# Side-chain swaps in a minibinder for a Marispirochaeta protein

The target is a nucleotidyltransferase domain-containing protein from Marispirochaeta.

Target sequence: MNAVLQYEEYIKQITDALQQIDPYKIILFGSAASGNLHEDSDIDIIVVLSNETIPQTYDEKMKLKLSVRRALREINKRVPIDTLTYTKKEYELILNNKNSFFREVDLTSRIIYEKAS

Starting minibinder: MTKEEAKEELKKVISEARKLGKPNRGFSRYIYDVLKEYFGASDDEADFLIEMFREYLFVKGLSPEEIVEFILKFVEERQ

Backbone model:
């Protein structure tokens, strides 16, 4: 089985698993998005949750980020998954700041899920 | 390894990750293990701190020293 087909299966499983926590957008970046896949490549994703607030405490941030990590736990046993988790409001602020990391991600990334309006 | 040596190891690994310019599984796994073994982080705390390490380093552009100070303060406040 070539790595591209196996990683597309993982991406489908990730997208399905995250439905239970109300995602707004899921963005694949890094090796898996660019097609530079090896058997041990990480899957790098940004998970934007539909939440319209900005977490005010580290406990609130931790709760959001762990909801994503727990949803992916079984898949993560088979393939390394690195996540960056934001609320919808946080993501909007990040985009407005012209952040260089997110500009680079935008050039090479692939939206694997986007909630319909 | 002593706690002070582990603090210096965290600074070194985060500095190497900054020089590499991209996330790397080896750095993330090593930081995770150090946080649990030498700083008393729970599995959940270590998972959270690894994501914050990536965010602060690659998205926010904080220095390795600032990131280590955040990590240590976070762990200390929860003990």
């Amino acid at each position: 089985m070539n790595a591209v087909l196996q990683y597309e299966e993982y991406i489908k499983q990730i997208t399905d698993a995250l439905q239970q926590i109300d995602p707004y957008k899921i963005i694949l970046f890094g090796s898996a998005a660019s097609g530079n896949l090896h058997e041990d490549s990480d899957i790098d994703i940004i998970v934007v949750l539909s939440n319209e607030t900005i977490p005010q405490t580290y406990d609130e941030k931790m709760k959001l980020k762990l909801s994503v990590r727990r949803a992916l736990r079984e898949i993560n046993k088979r393939v390394p998954i690195d996540t960056l988790t934001y609320t919808k409001k946080e993501y909007e602020l990040i985009l407005n700041n012209k952040n260089s990391f997110f500009r680079e991600v935008d050039l090479t990334s692939r939206i694997i899920y986007e909630k319909a309006s | 390894m002593t706690k002070e040596e582990a603090k210096e190891e965290l600074k070194k690994v985060i500095s190497e990750a900054r020089k590499l310019g991209k996330p790397n599984r080896g750095f993330s796994r090593y930081i995770y293990d150090v946080l649990k073994e030498y700083f008393g982080a729970s599995d959940d705390e270590a998972d959270f701190l690894i994501e914050m390490f990536r965010e602060y380093l690659f998205v926010k552009g904080l220095s390795p020293e600032e990131i280590v100070e955040f990590i240590l303060k976070f762990v200390e406040e929860r003990q």

Nothing here has been measured: all structures and effects on binding are a model's predictions.

## Helix 3 and the loop that follows

Design 1 changes binder Asp44 to Gly and Glu55 to Trp. This variant shows far poorer predicted binding than the starting sequence, which remains the reference, meaning the best design so far. Both positions lie on helix 3, where Asp44 rests against target Leu66, and Glu55 forms a salt bridge with target Lys65 while touching target Tyr86. The variant cannot be placed on the target reliably. Glycine may loosen the helix, and tryptophan replaces a paired charge with bulk, but their effects cannot be separated.

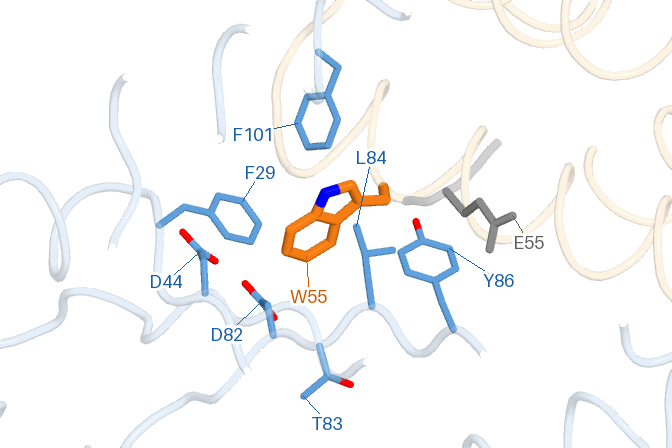
Binder Glu55 to Trp, with the old side chain gray, the new one orange, and target residues including Leu84, Tyr86 and Phe101 blue. Here and below, any dashes link polar atoms that lie close in one sampled model; the discussion ignores those that don't recur across predictions.

In design 2, binder Ser63 to Glu is predicted to be binding-neutral. Neither side chain keeps contact with the target from this loop, so the added charge probably has nothing to act on. The swap is not kept.

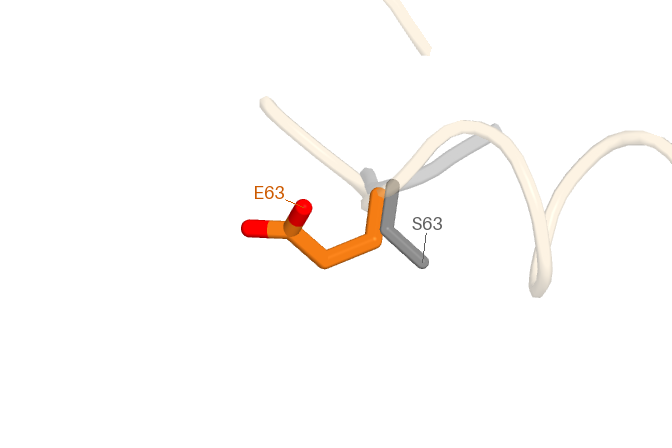
Binder Ser63 to Glu, with no target residue near enough to draw.

## Helix 2 and the target's loops

Design 3 changes binder Arg25 to Lys, and modelled binding afterward is about the same. Arginine lies against target Pro80. Lysine keeps that contact, hydrogen-bonds to the backbone of target Asp40, and meets target Asp42 through packing and a hydrogen bond from its own backbone. The extra contacts bring no evident advantage, and the reference stands.

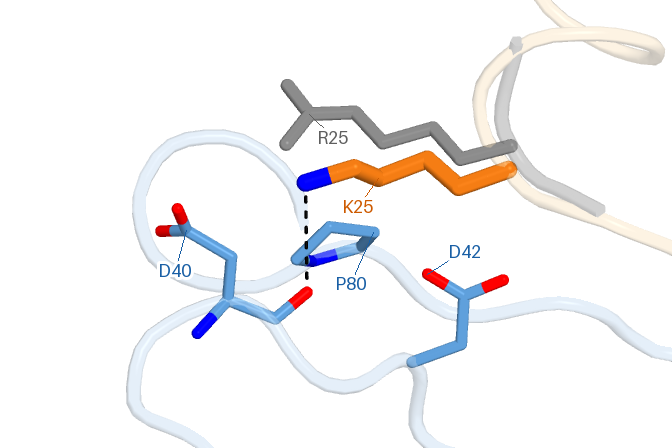
Binder Arg25 to Lys beside target Asp40, Asp42 and Pro80.

When binder Arg25 to His is introduced into the reference in design 4, predicted binding improves. The smaller, mostly neutral histidine gives up the packing against target Pro80 and has no lasting target partner in this model, so its contacts do not explain the gain. Design 4 becomes the reference, carrying His25 forward.

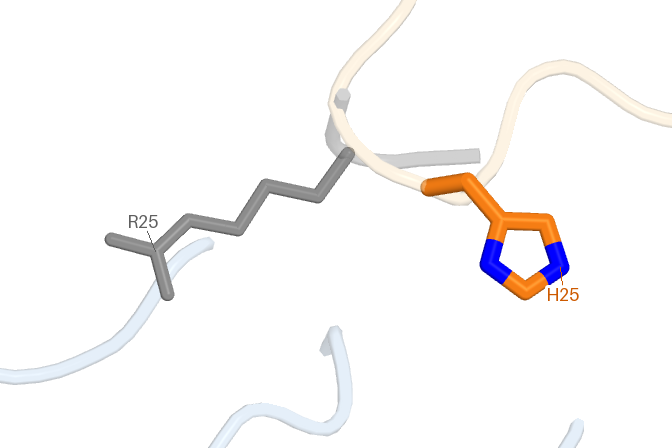
Binder Arg25 to His, with the old binder overlaid on the new pose and no target residue close enough to show.

## Helix 3 and the target's helices

Design 5 combines binder Ser28 to Asn and Asp44 to Ile. The variant shows much poorer computed binding and is dropped. On helix 2, Asn28 turns a glancing contact with target Asp82 into a hydrogen bond. Ile44 still touches target Leu66 but loses the salt bridges that aspartate makes with target Arg70 and Arg73 in this reference. New bridges, from binder Asp47 to target Arg69 and from binder Arg54 to the target's own Asp44, do not compensate. Removing an acid from an arginine-rich patch is a plausible cause, although Asn28 may contribute.

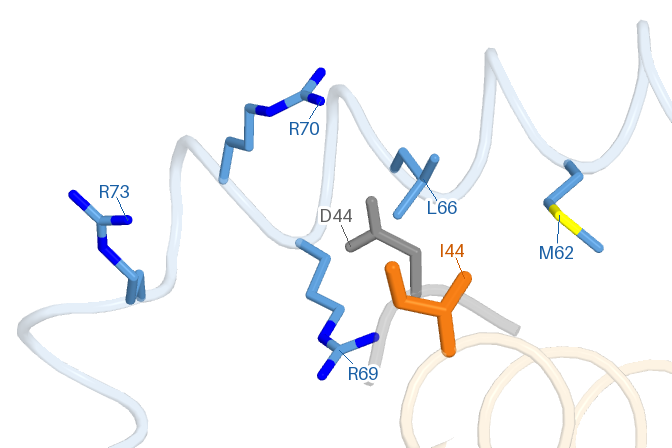
Binder Asp44 to Ile among target Met62, Leu66, Arg69, Arg70 and Arg73.

In design 6, the pairing of binder Met52 to Ile with Tyr56 to Lys is binding-neutral in the model. Isoleucine packs against target Lys65 as methionine does, and lysine takes over the hydrogen bond to target Tyr58. Each replacement seems able to do the old job, and the reference is unchanged.

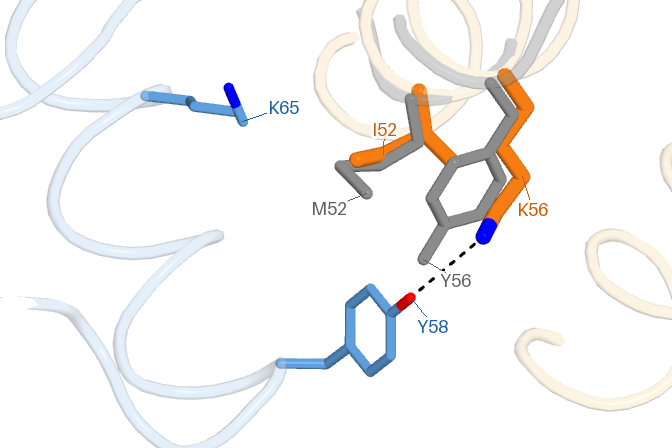
Binder Met52 to Ile and Tyr56 to Lys, with target Tyr58 and Lys65.

Design 7 changes binder Pro23 to Ser and Asp47 to Glu. Binding after these swaps is predicted to be stronger. In its loop, Pro23 only grazes target Asp42, and serine brushes both that residue and target Asp82. On helix 3, Asp47 lies against target Arg69 and pairs with target Arg73, whereas Glu47 pairs with Arg69 and packs against both it and target Leu66. Glutamate's extra methylene may position the same charge better while adding nonpolar contact, though serine could also help by freeing the loop. Both swaps join His25 in the new reference.

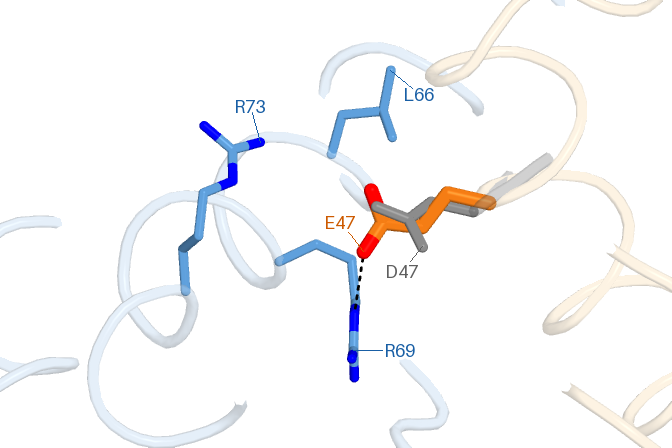
Binder Asp47 to Glu near target Leu66, Arg69 and Arg73.

## Outlying positions and the region around target Lys65

When design 8 introduces binder Lys7 to Arg and Ser63 to Ala, predicted binding is left essentially unchanged. Position 7 on helix 1 and position 63 in the loop have no persistent target contact before or after, which probably explains their tolerance. Neither swap is retained.

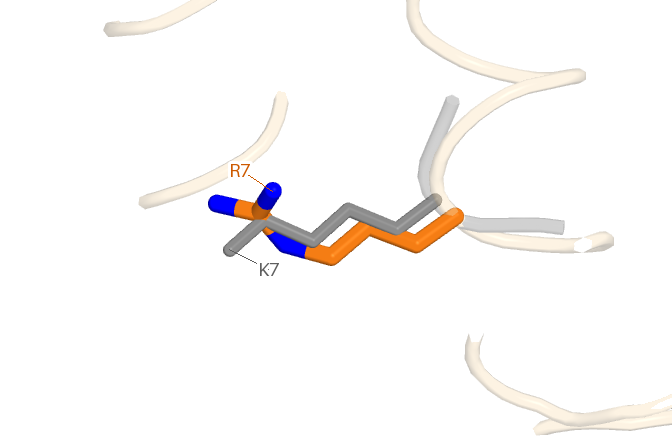
Binder Lys7 to Arg, with no target residue within drawing range.

Design 9, the binder Glu55 to Gln variant, shows far poorer predicted binding and is set aside. Glu55 pairs with target Lys65 and leans on target Tyr86; with glutamine, the model finds no dependable bound arrangement. Glutamine has nearly the same shape and can still form hydrogen bonds, so this single swap points to the negative charge as the important feature. That reading also fits design 1, where tryptophan removes the same charge.

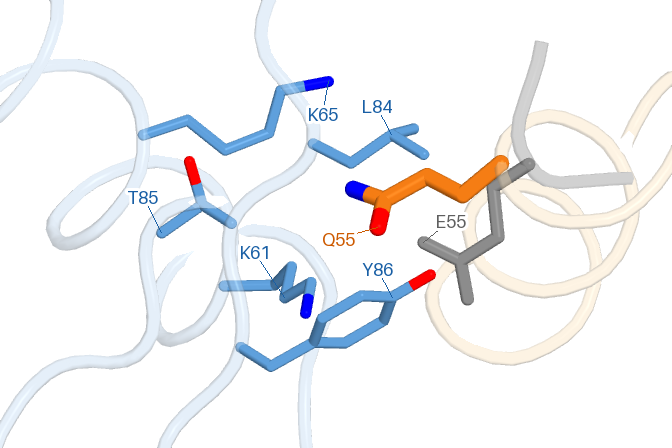
Binder Glu55 to Gln with target Lys61, Lys65, Leu84, Thr85 and Tyr86.

In design 10, binder Lys7 to Arg alone is computed to be binding-neutral. The swap preserves the positive charge, and neither residue engages the target, in agreement with design 8. Design 7 remains the reference.

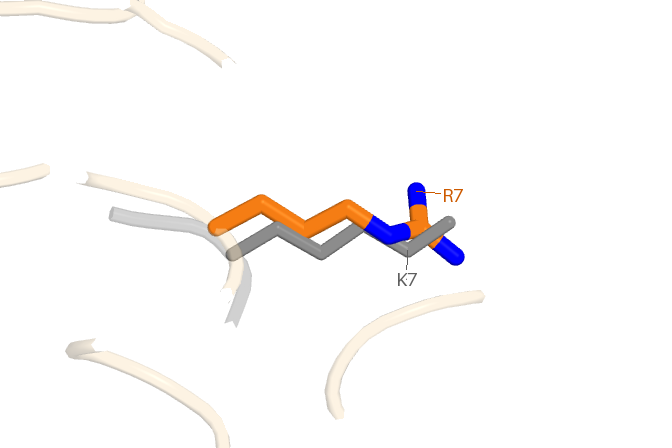
Binder Lys7 to Arg, without any target residue close enough to appear.

Design 11 changes binder Val34 to Ile and Glu55 to Gln. Expected binding after this pair is far weaker, and neither is kept. Val34, on helix 2, has no regular target partner, while Gln55 again lacks the charge that pairs with target Lys65. The variant's placement is uncertain. Since Gln55 alone produces a large loss, there is no need to invoke Ile34.

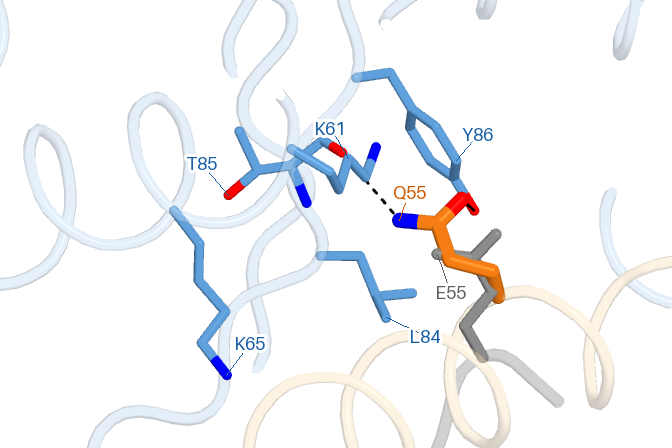
Binder Glu55 to Gln near target residues including Lys65 and Tyr86.

## Aromatic contacts and the target's strand

When binder Tyr56 to Trp enters the reference in design 12, modelled binding stays about level. The larger ring trades a hydrogen bond to target Tyr58 for packing against it, while binder Phe70, on helix 4, loses its contact with that tyrosine. These changes may offset one another, and the swap is not adopted.

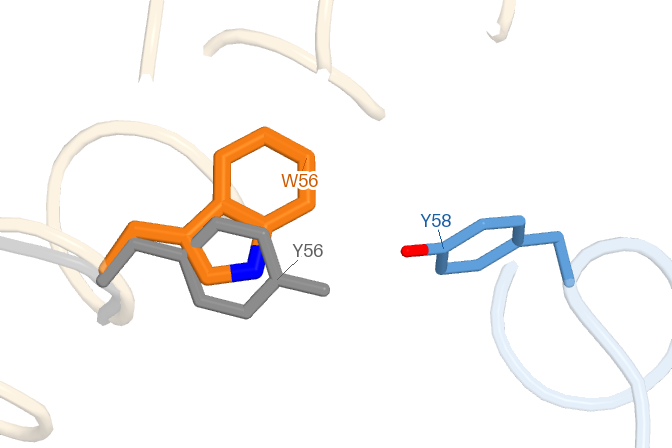
Binder Tyr56 to Trp beside target Tyr58.

Design 13, with binder Arg54 to Glu and Val59 to Ala, shows much poorer predicted binding and is discarded. In the reference, Arg54 packs and forms a salt bridge with target Asp82, and hydrogen-bonds to the backbone of target Thr83. Further along helix 3, Val59 nestles against target Phe101 and Phe102, its backbone bonding to target Asn99. No trustworthy complex emerges for the variant. Glutamate would probably repel Asp82, and alanine offers the rings less hydrophobic surface; either or both could be responsible.

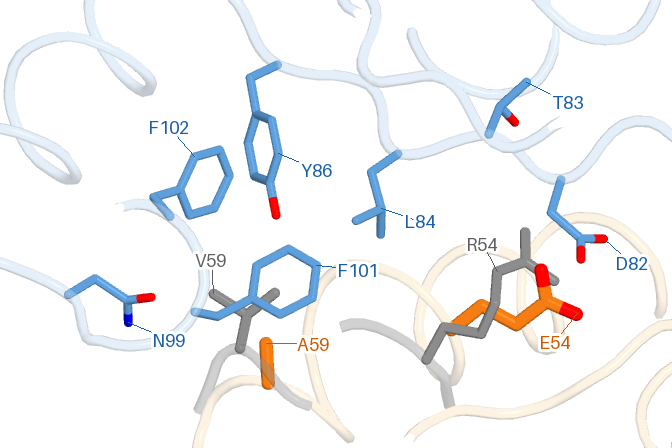
Binder Arg54 to Glu and Val59 to Ala, overlaid on the earlier design's pose, with target residues including Asp82, Thr83, Phe101 and Phe102.

In design 14, binder Phe48 to Asn is a large predicted loss for binding. From helix 3, the phenyl ring packs against target Lys61, Met62 and Lys65, a reminder that lysines offer hydrocarbon stems as well as charge. Small, polar asparagine presumably cannot cover this surface, and the model no longer settles on a binding position. Phe48 stays.

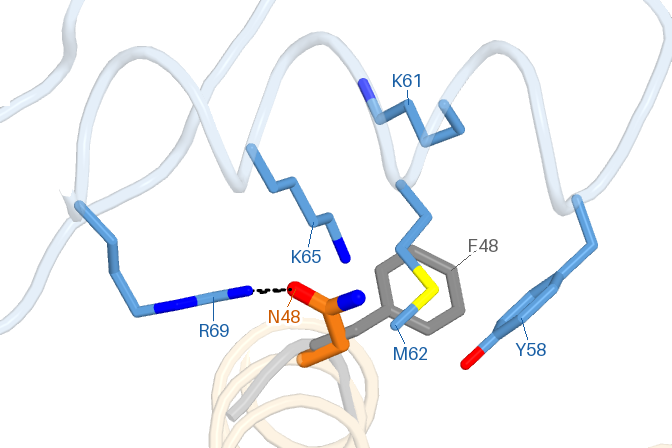
Binder Phe48 to Asn among target Tyr58, Lys61, Met62, Lys65 and Arg69.

## Charged contacts along helix 3

Design 15 changes binder Glu47 to Ser and Arg54 to Lys. Binding afterward is predicted to be weaker, so the reference holds. Serine touches and hydrogen-bonds to target Arg69, but loses the salt bridge and the contact with target Leu66. Lysine keeps the bridge to target Asp82, without arginine's packing there or its bond to the backbone of target Thr83. Binder Glu51 gains a hydrogen bond to target Thr85, apparently too little to compensate. Both swaps thin the interface, so the loss cannot be assigned to just one.

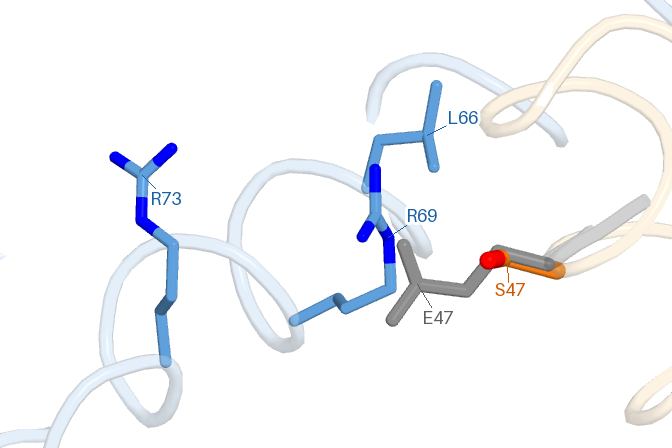
Binder Glu47 to Ser with target Leu66, Arg69 and Arg73.

When design 16 introduces binder Ser23 to Lys and Asp44 to Val, computed binding is greatly weakened, and both swaps are dropped. Ser23 only skims target Asp42 and Asp82, whereas binder Asp44 touches target Leu66 and pairs with target Arg70. The variant's contacts are too uncertain to read. As in designs 1 and 5, losing the acid at position 44 is a reasonable suspect, but it never occurs alone.

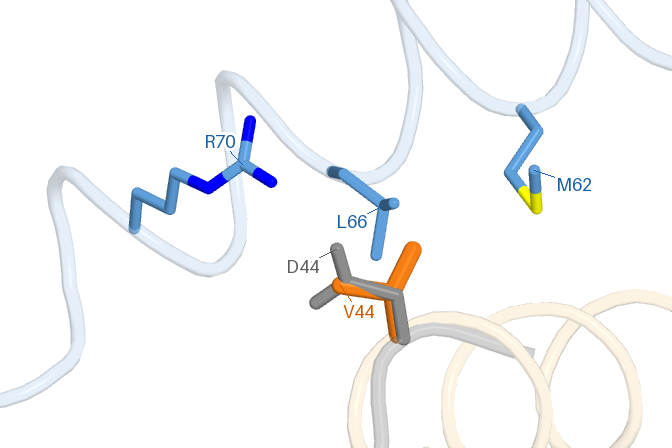
Binder Asp44 to Val, superposed on the earlier design's pose, with target Met62, Leu66 and Arg70.

## The whole interface

Design 7 is the best overall, carrying Pro23 to Ser, Arg25 to His and Asp47 to Glu. Its predicted binding is far better than the starting binder's, and its interface is modelled with confidence. In this complex, binder His25 does touch target Pro80, and its backbone hydrogen-bonds to target Asp42.

Final sequence: MTKEEAKEELKKVISEARKLGKSNHGFSRYIYDVLKEYFGASDDEAEFLIEMFREYLFVKGLSPEEIVEFILKFVEERQ

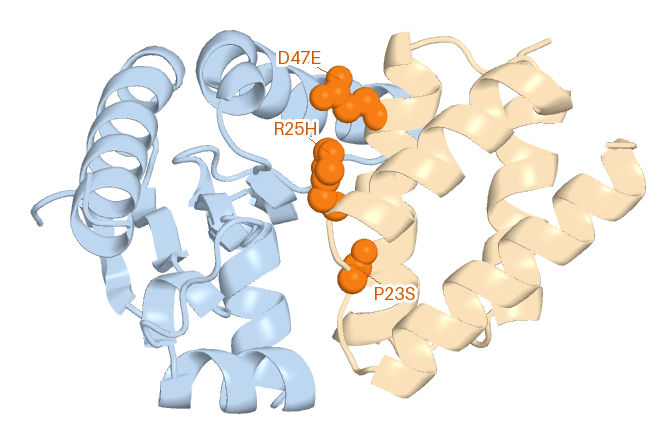
The final complex, with the target pale blue, the binder pale orange, and side chains that differ from the start as orange spheres.

The predictions favor a binder whose helix 3 matches the target's charges around a nonpolar contact. Single swaps give the clearest support to a large hydrophobic side chain at binder position 48, against target Lys61, Met62 and Lys65, and an acid at 55, paired with Lys65. Paired swaps suggest keeping binder Asp44 and Glu47 opposite target Arg70 and Arg69, binder Arg54 opposite target Asp82, and binder Val59 against target Phe101 and Phe102. Binder Glu51 links target Lys65 to the strand around Thr83, while binder Phe70 and Phe74 cover target Tyr58 and binder Arg78 pairs with target Asp59, though no swap tests these residues.

The model prefers histidine at binder position 25, for reasons that remain unclear, and tolerates the swaps tried at 7, 52, 56 and 63. It argues against neutralizing Glu55 or making Phe48 small and polar and, less directly, against removing the acids at 44 and 47, replacing Arg54 or trimming Val59.